A nanobody against a fungal 5-hydroxyisourate hydrolase

The surface that the binder covered on this 5-hydroxyisourate hydrolase, from Basidiomycota, consisted mainly of a short strand and an adjacent loop. The strand offered leucine and glutamine side chains, while the loop ran through leucines and prolines to a glutamate. The structures and binding outcomes described here were all predicted by computer, and none was measured.

Target sequence: MPPARPPQSPITCHVLDSTSGKPAPDMRIRLDRLNTTGFVLQSQGVTDNDGRCSTLLPPGTVLEVGIFKITFFTSEYFTKRGILSFYPFVEIPFEVKSAEEHYHIPCLLSPYSYTTYRGS

Starting nanobody: EVQLVESGGGVVQPGGSLRLSCVASRIGYKLGIVAWYRQTPGNQRDWLATIMSGGSTGYADSVKGRFTVSRDNAKNTVYLQMNSLRPEDTALYYCRDFINDYWGQGTLVTVSS

Co-folded model of the target and the binder:
Amino acid sequence: MPPARPPQSPITCHVLDSTSGKPAPDMRIRLDRLNTTGFVLQSQGVTDNDGRCSTLLPPGTVLEVGIFKITFFTSEYFTKRGILSFYPFVEIPFEVKSAEEHYHIPCLLSPYSYTTYRGS
Amino acid sequence: EVQLVESGGGVVQPGGSLRLSCVASRIGYKLGIVAWYRQTPGNQRDWLATIMSGGSTGYADSVKGRFTVSRDNAKNTVYLQMNSLRPEDTALYYCRDFINDYWGQGTLVTVSS
Repeated sequence: MPPARPPQSPITCHVLDSTSGKPAPDMRIRLDRLNTTGFVLQSQGVTDNDGRCSTLLPPGTVLEVGIFKITFFTSEYFTKRGILSFYPFVEIPFEVKSAEEHYHIPCLLSPYSYTTYRGS
Repeated sequence: EVQLVESGGGVVQPGGSLRLSCVASRIGYKLGIVAWYRQTPGNQRDWLATIMSGGSTGYADSVKGRFTVSRDNAKNTVYLQMNSLRPEDTALYYCRDFINDYWGQGTLVTVSS
């Protein structure tokens, strides 16, 4: 039994294309943190073949407490696939209250709706 | 478009210290979250330390207590202070900026008597 997990990125996300029931690969992702002047870019990434982005922050990073936002560039994704869609992008703000916790932000996506929840 | 530049590498005896610096080549490019990595021949790059824009830090177990990452936002510079150096710390050291996933060319650290 392994004694400890390797360090993990403290913020991850996952996109499922609910019209097909399959992952949404190649979607651009942006991570921002709120400060006194507004949301400021922290990191960018792209979803992999499993629809996941786990490279937004280095593994083992201790998060700063505060409000973050993940932006999913959903219109780009659908446009490349010839699909009409409603949202230009999807923004999901969330609050980091404990620097030691992992935050997983799923996006269940269709052309005209989305759902998110606090994942694990 | 932007290159990161590491400096401060060199040859040092075991038990010695070095301070590495990481800067951006373009005037006006503000470093965001920065992490340090190292690479030995034939191996993948190993994560060592991260500093967030607000100064929060994290370290790999292999360097915890010996290495300290810090930043001077007025100089737009990130540092890696390396103390109690060992021969196994010999490697090419890289910094990485997470805003646009820029890397530097690396600075060589050699720990030998």

Residues are numbered sequentially along each chain, without an antibody numbering scheme. The binder's CDR3 and I33 in CDR1 met the target's L41–Q44 strand and the start of its L56–E64 loop. Binder framework residue W47 covered the middle of that loop, and CDR2 its far end. Each round was compared with the working design, the best found up to that point.

Round 1 tested S56Y in CDR2. The serine hydrogen-bonded to the backbone of target V62 and lay against target E64, to which its own backbone was also bonded. The variant was expected to be a much weaker binder and was dropped. Its position on the target could not be modelled reliably, but a rigid aromatic ring may have been hard to fit so close to the loop.

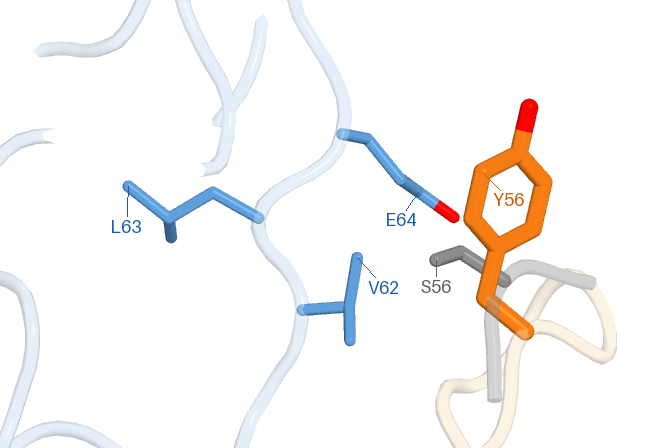
S56Y beside target V62, L63 and E64, with the old side chain in gray, the new one in orange and target residues in blue. These views use one predicted model apiece and draw its polar contacts as dashes; only those that persist from model to model count as bonds in the text.

Round 2 made G54T, at a CDR2 glycine whose backbone hydrogen-bonded to target E64. A much weaker binder was predicted, with no dependable docking arrangement. Glycine can adopt backbone angles that branched threonine resists, so the mutation may have distorted the turn that held the glutamate.

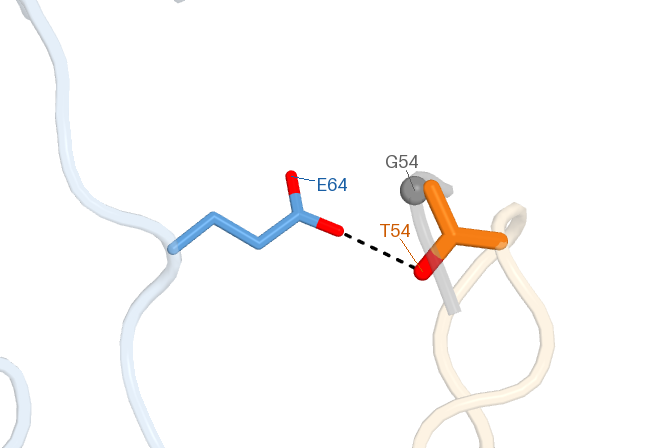
G54T near target E64.

Round 3 combined S56R with I99L. Binder S56 contacted target V62 and E64, while I99 in CDR3 rested on target L41 and made a backbone hydrogen bond to target Q44. This pair was expected to bind more weakly. The complex was too uncertain to show new contacts, and the round alone could not separate the two mutations.

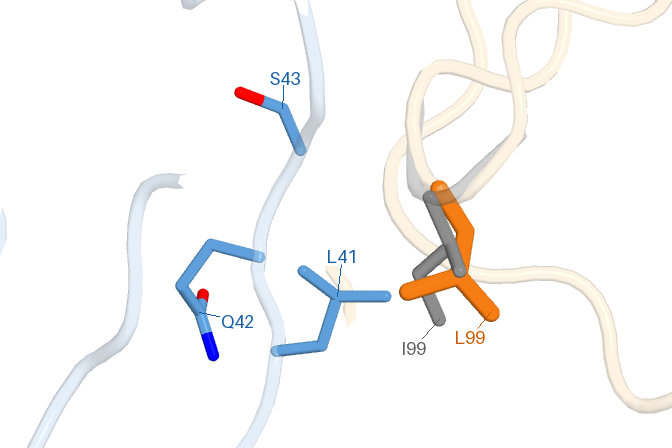
I99L beside target L41, Q42 and S43.

Round 4 paired T50A and T57V in CDR2. T50 lay against target P58 and T61, whereas T57 only grazed target V62. The prediction was for a far weaker binder, whose placement was unresolved. Both mutations removed a hydroxyl, and alanine also offered less surface to the loop, but neither could be singled out.

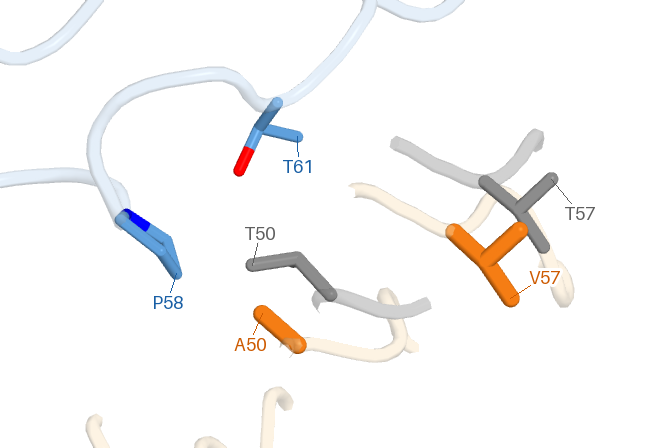
T50A and T57V, with target P58 and T61.

Round 5 took S56R alone, again replacing the serine that bonded to target V62 and E64. Expected to be a stronger binder, it became the working design. The arginine lay along target V62 and E64 and hydrogen-bonded to the backbone of target L63. A long, flexible, positive side chain probably suited this acidic end of the loop better than serine or tyrosine. The result also pointed to I99L as the liability in round 3.

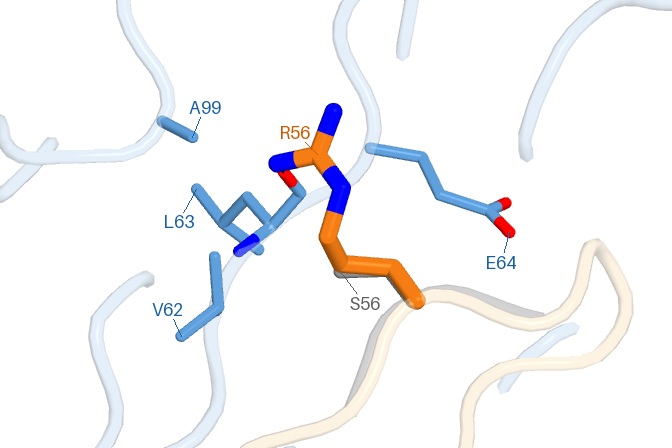
S56R among target V62, L63, E64 and A99.

Round 6 introduced N100D in CDR3, where the asparagine hydrogen-bonded to target Q44. Weaker binding was predicted, and no trustworthy model of the complex emerged. Aspartate keeps the shape of asparagine but cannot donate a side-chain hydrogen bond, and its charge may have been costly at the interface.

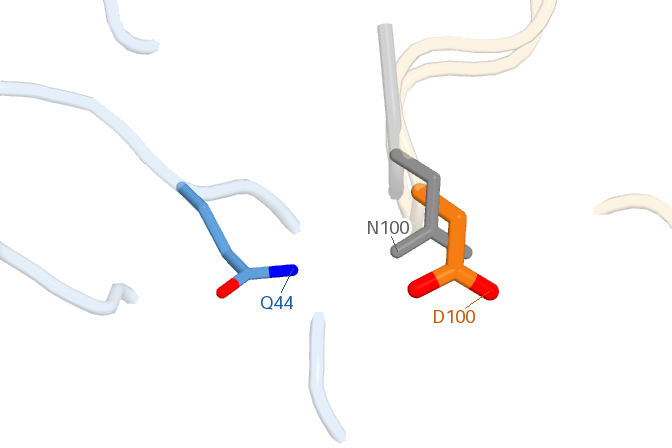
N100D beside target Q44.

Round 7 joined G55K in CDR2 with F98W in CDR3. The glycine backbone bonded to target E64, and the phenylalanine covered target L56, L57 and P58. Together they gave what was expected to be a much weaker binder, with an uncertain binding mode. Either a side chain in the glycine turn or a larger ring against the loop could have been responsible.

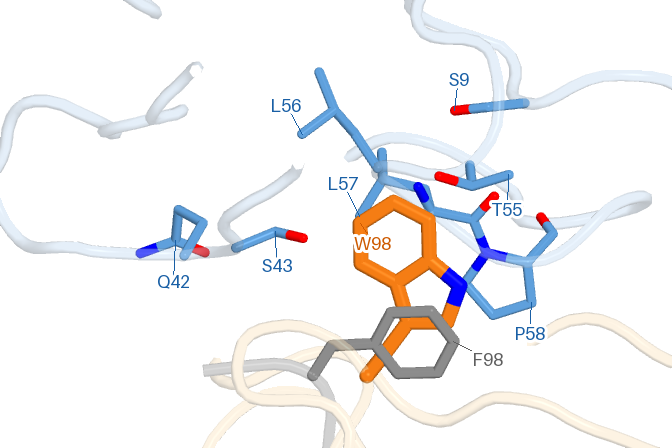
F98W, laid onto the earlier design's pose, with target Q42, L56, L57 and P58.

Round 8 tested I33L with G54D. Binder I33 touched target Q42 and L57, bridging strand and loop, and G54 made its backbone bond to target E64. This variant was predicted to be a far weaker binder and could not be placed with confidence. Aspartate would both replace the flexible glycine and bring negative charge near the glutamate, although the leucine may also have contributed.

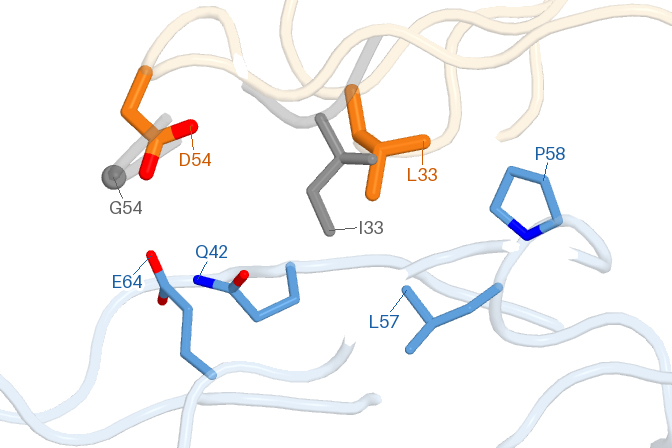
I33L and G54D, with target Q42, L57, P58 and E64.

Round 9 made F98Y, adding a hydroxyl to the ring that sat on target L56, L57 and P58. The expected result was a weaker binder. Tyrosine kept target L57 and P58 but exchanged L56 for S43. Its hydroxyl gained no hydrogen bond, which suggested a polar group poorly compensated in a largely nonpolar site.

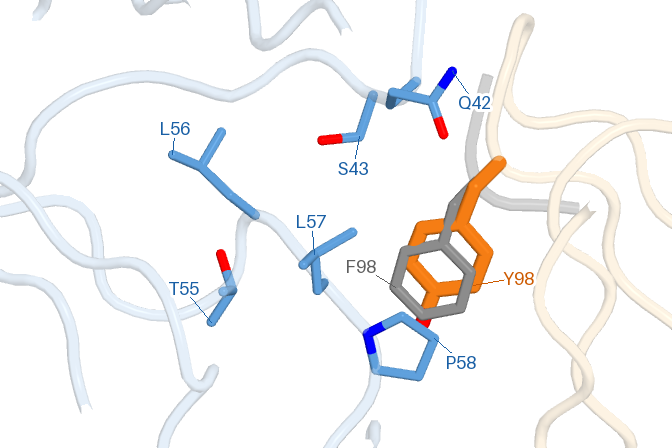
F98Y near target S43, L56, L57 and P58.

Round 10 tested I99A, shortening the CDR3 residue that touched target L41 and bonded through its backbone to target Q44. The variant was expected to be a much stronger binder and became the working design, carrying R56 with it. Alanine kept those contacts and added a backbone-to-backbone hydrogen bond with target Q42. The small side chain probably let CDR3 approach the strand more closely than isoleucine or leucine allowed. The predicted gain came even though binder M52 lost contact with target T61 and binder N100 lost its bond to target Q44.

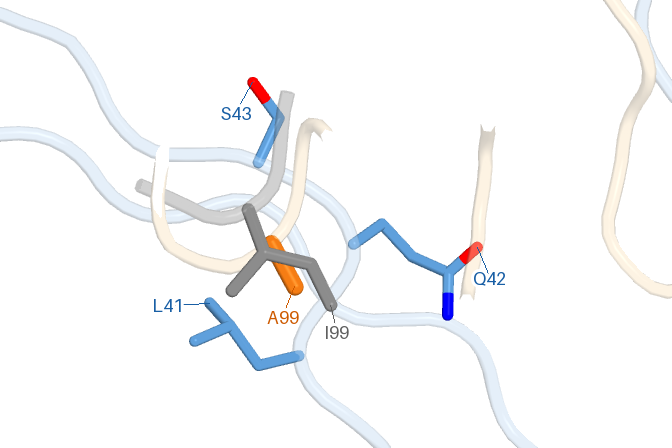
I99A beside target L41, Q42 and S43.

Round 11 combined G28S with G55L. G28 in CDR1 had no consistent contact with the target, while the G55 backbone bonded to target E64. Binding was predicted to be far weaker. The serine also stayed clear of the target, and the leucine kept the backbone bond, but neighboring binder R56 lost contact with target V62 and its hydrogen bonds to L63 and E64. This pattern suggested a disturbed CDR2 turn.

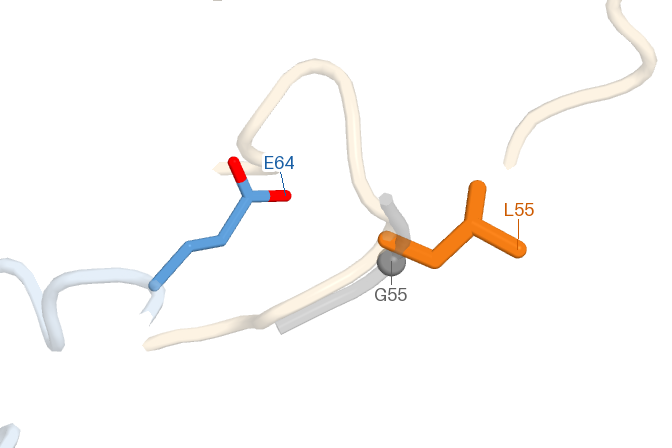
G55L near target E64.

Round 12 tried F98W alone, in place of the phenylalanine on target L56, L57 and P58. It was expected to be a weaker binder than the working design. Tryptophan hydrogen-bonded to the backbone of target L56 and covered L57, P58 and P59. However, binder I33 lost target L57, binder W47 lost target P58, and binder T50 traded its hydrogen bond to target T61 for one to the P59 backbone. The larger ring seemed to make its new contacts by displacing its neighbors.

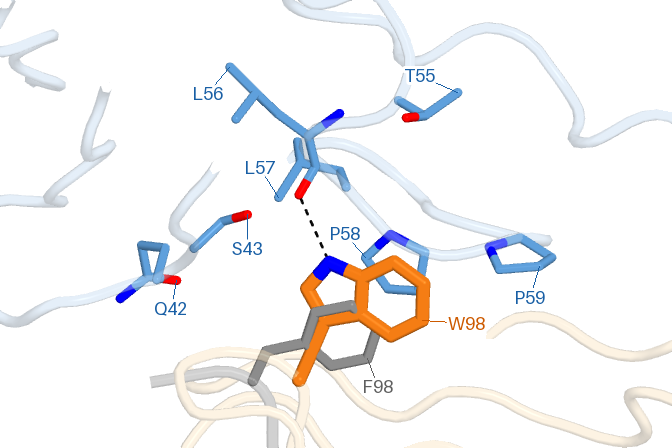
F98W near target L56, L57, P58 and P59.

Round 13 isolated G55L, at the glycine whose backbone bonded to target E64. A much weaker binder was again predicted, so G28S was not needed to explain round 11. The leucine retained that bond, but binder R56 lost its own backbone bond to E64, and binder T50 moved from target T61 toward P58. As with lysine earlier, a side chain here may have been incompatible with the shape of the turn.

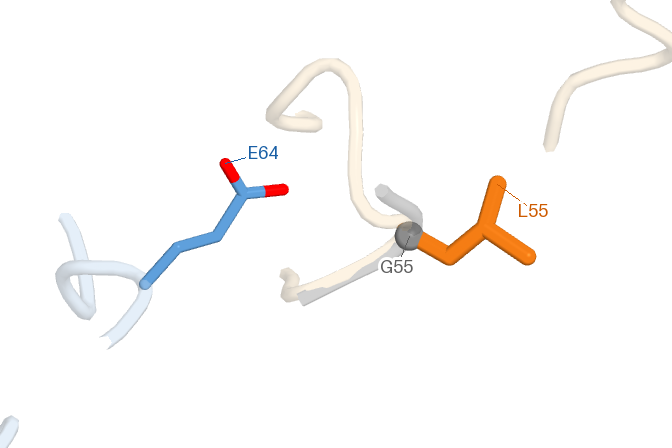
G55L alone, beside target E64.

Round 14 returned to F98Y, now alongside binder A99, with the phenylalanine still covering target L56, L57 and P58. Once more the variant was expected to be a weaker binder. Tyrosine preserved these contacts, but binder T50 lost its hydrogen bond to target T61 and touched P58. The hydroxyl again found no partner on the target and may have nudged the loop out of position.

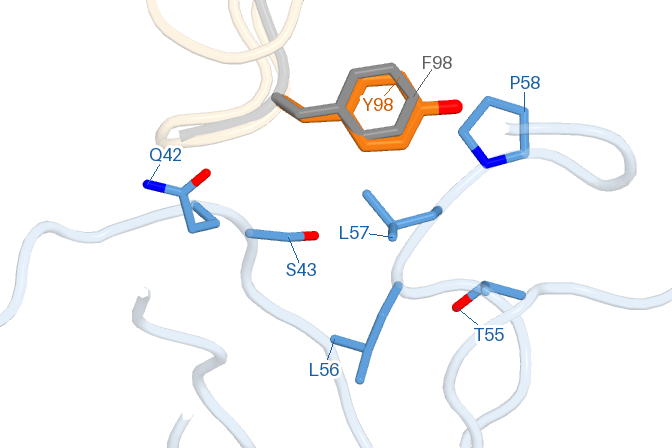
F98Y with target Q42, L56, L57 and P58.

Round 15 paired T50D with A99D. Binder T50 touched and hydrogen-bonded to target T61, and binder A99 touched target L41 while its backbone bonded to Q42 and Q44. The prediction was for a far weaker binder with no reliable placement. Burying a carboxylate without a positive partner is costly, and either site could have paid that price.

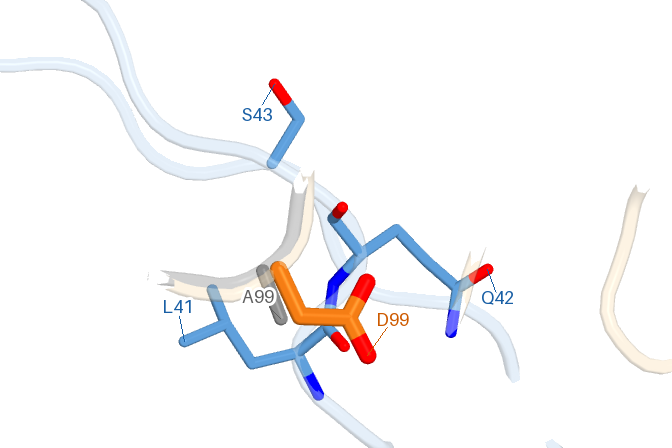
A99D, laid onto the earlier design's pose, beside target L41, Q42 and S43.

Round 16 made M52Y in CDR2, where methionine lay against target L63 and E64. This was expected to be a much weaker binder. Tyrosine hydrogen-bonded to target T61 and touched V62 and E64, but no longer L63. Binder T50 lost its bond to T61, binder G55 its bond to E64, and binder I33 its contact with target L57. The stiff ring apparently could not follow the surface as methionine had.

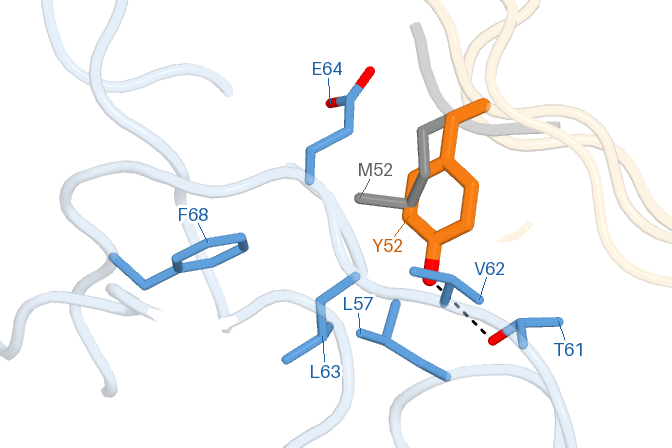
M52Y among target T61, V62, L63, E64 and F68.

Round 17 tested G58N, at a CDR2 glycine that only brushed target G60 and V62. Far weaker binding was predicted. Asparagine hydrogen-bonded to the backbone of target G60 and touched T61 and V62, while binder W47 lost G60 and binder T50 lost T61. The glycine's value probably lay in leaving room for the target loop.

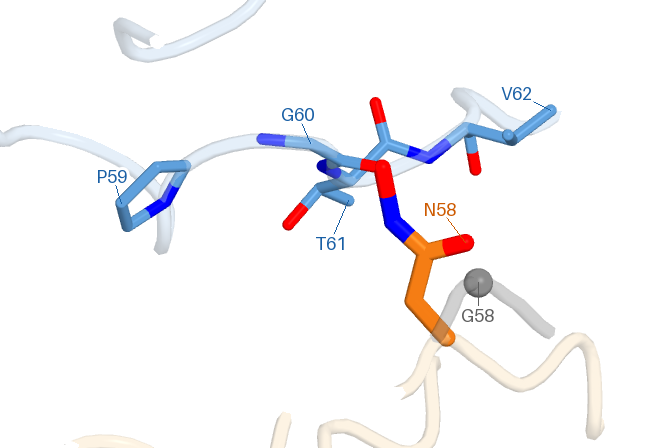
G58N beside target G60, T61 and V62.

Round 18 made F98G, removing the ring that covered target L56, L57 and P58. The variant was expected to be a much weaker binder, and its position on the target was uncertain. Glycine presumably left this hydrophobic patch uncovered and loosened CDR3.

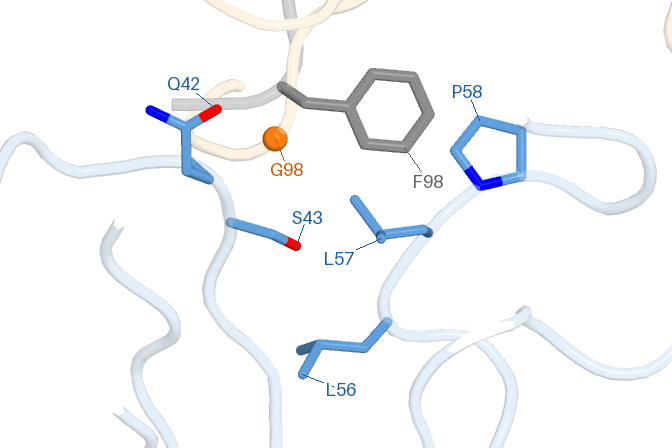
F98G with target L56, L57 and P58.

Round 19 combined R56K with F98M. Binder R56 lay along target V62 and E64, with hydrogen bonds to L63 and E64, and binder F98 covered target L56, L57 and P58. The pair was expected to make a stronger binder and was kept. Lysine retained the V62 and E64 contacts but lost the L63 bond. Methionine touched target L57 and P58, and binder M52 regained contact with target F68. Flexible side chains may have eased the fit, but the contacts did not clearly explain the gain, and neither mutation was tested alone.

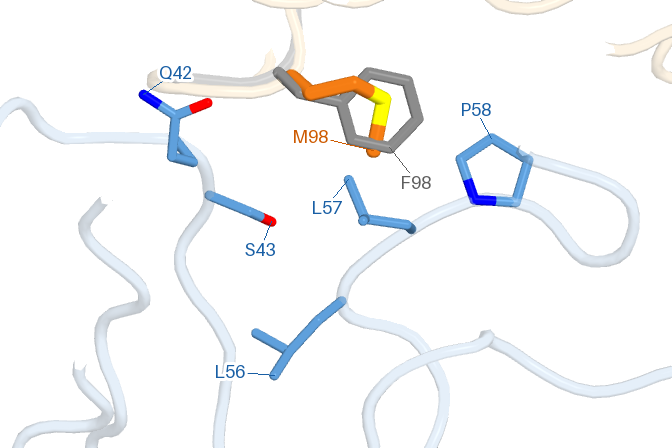
F98M near target L56, L57 and P58.

That variant was the best overall, differing from the start by S56K, F98M and I99A. Its interface was modelled with confidence, and it was expected to be a much stronger binder than the starting nanobody.

Final sequence: EVQLVESGGGVVQPGGSLRLSCVASRIGYKLGIVAWYRQTPGNQRDWLATIMSGGKTGYADSVKGRFTVSRDNAKNTVYLQMNSLRPEDTALYYCRDMANDYWGQGTLVTVSS

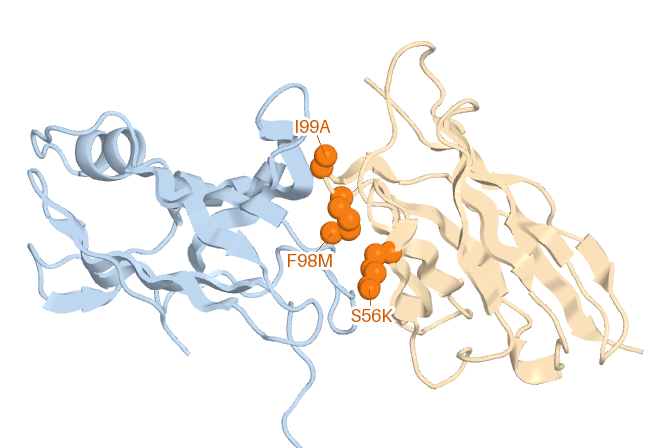
The final complex, with the target in pale blue, the binder in pale orange and the side chains that differ from the start as orange spheres.

The predictions favored a binder that let its backbone come close to this target. Against the target's L41–Q44 strand, they preferred a small, uncharged alanine at binder position 99. Over target L57 and P58, binder position 98 did best with a medium-sized nonpolar side chain, phenylalanine or, in company with K56, methionine. Binder I33, W47, T50 and M52 supported the rest of the loop. Around target E64, the favored arrangement was glycine at binder positions 54 and 55, followed by a long, flexible, positive residue at 56.

The predictions disfavored tyrosine at binder positions 52, 56 and 98, tryptophan or glycine at 98, and the side chains tried in place of the glycines at 54, 55 and 58. Every variant that introduced aspartate was also expected to bind more weakly, though only N100D was tested alone. A new hydrogen bond was no guarantee of a predicted gain when it came at the expense of neighboring contacts with the loop.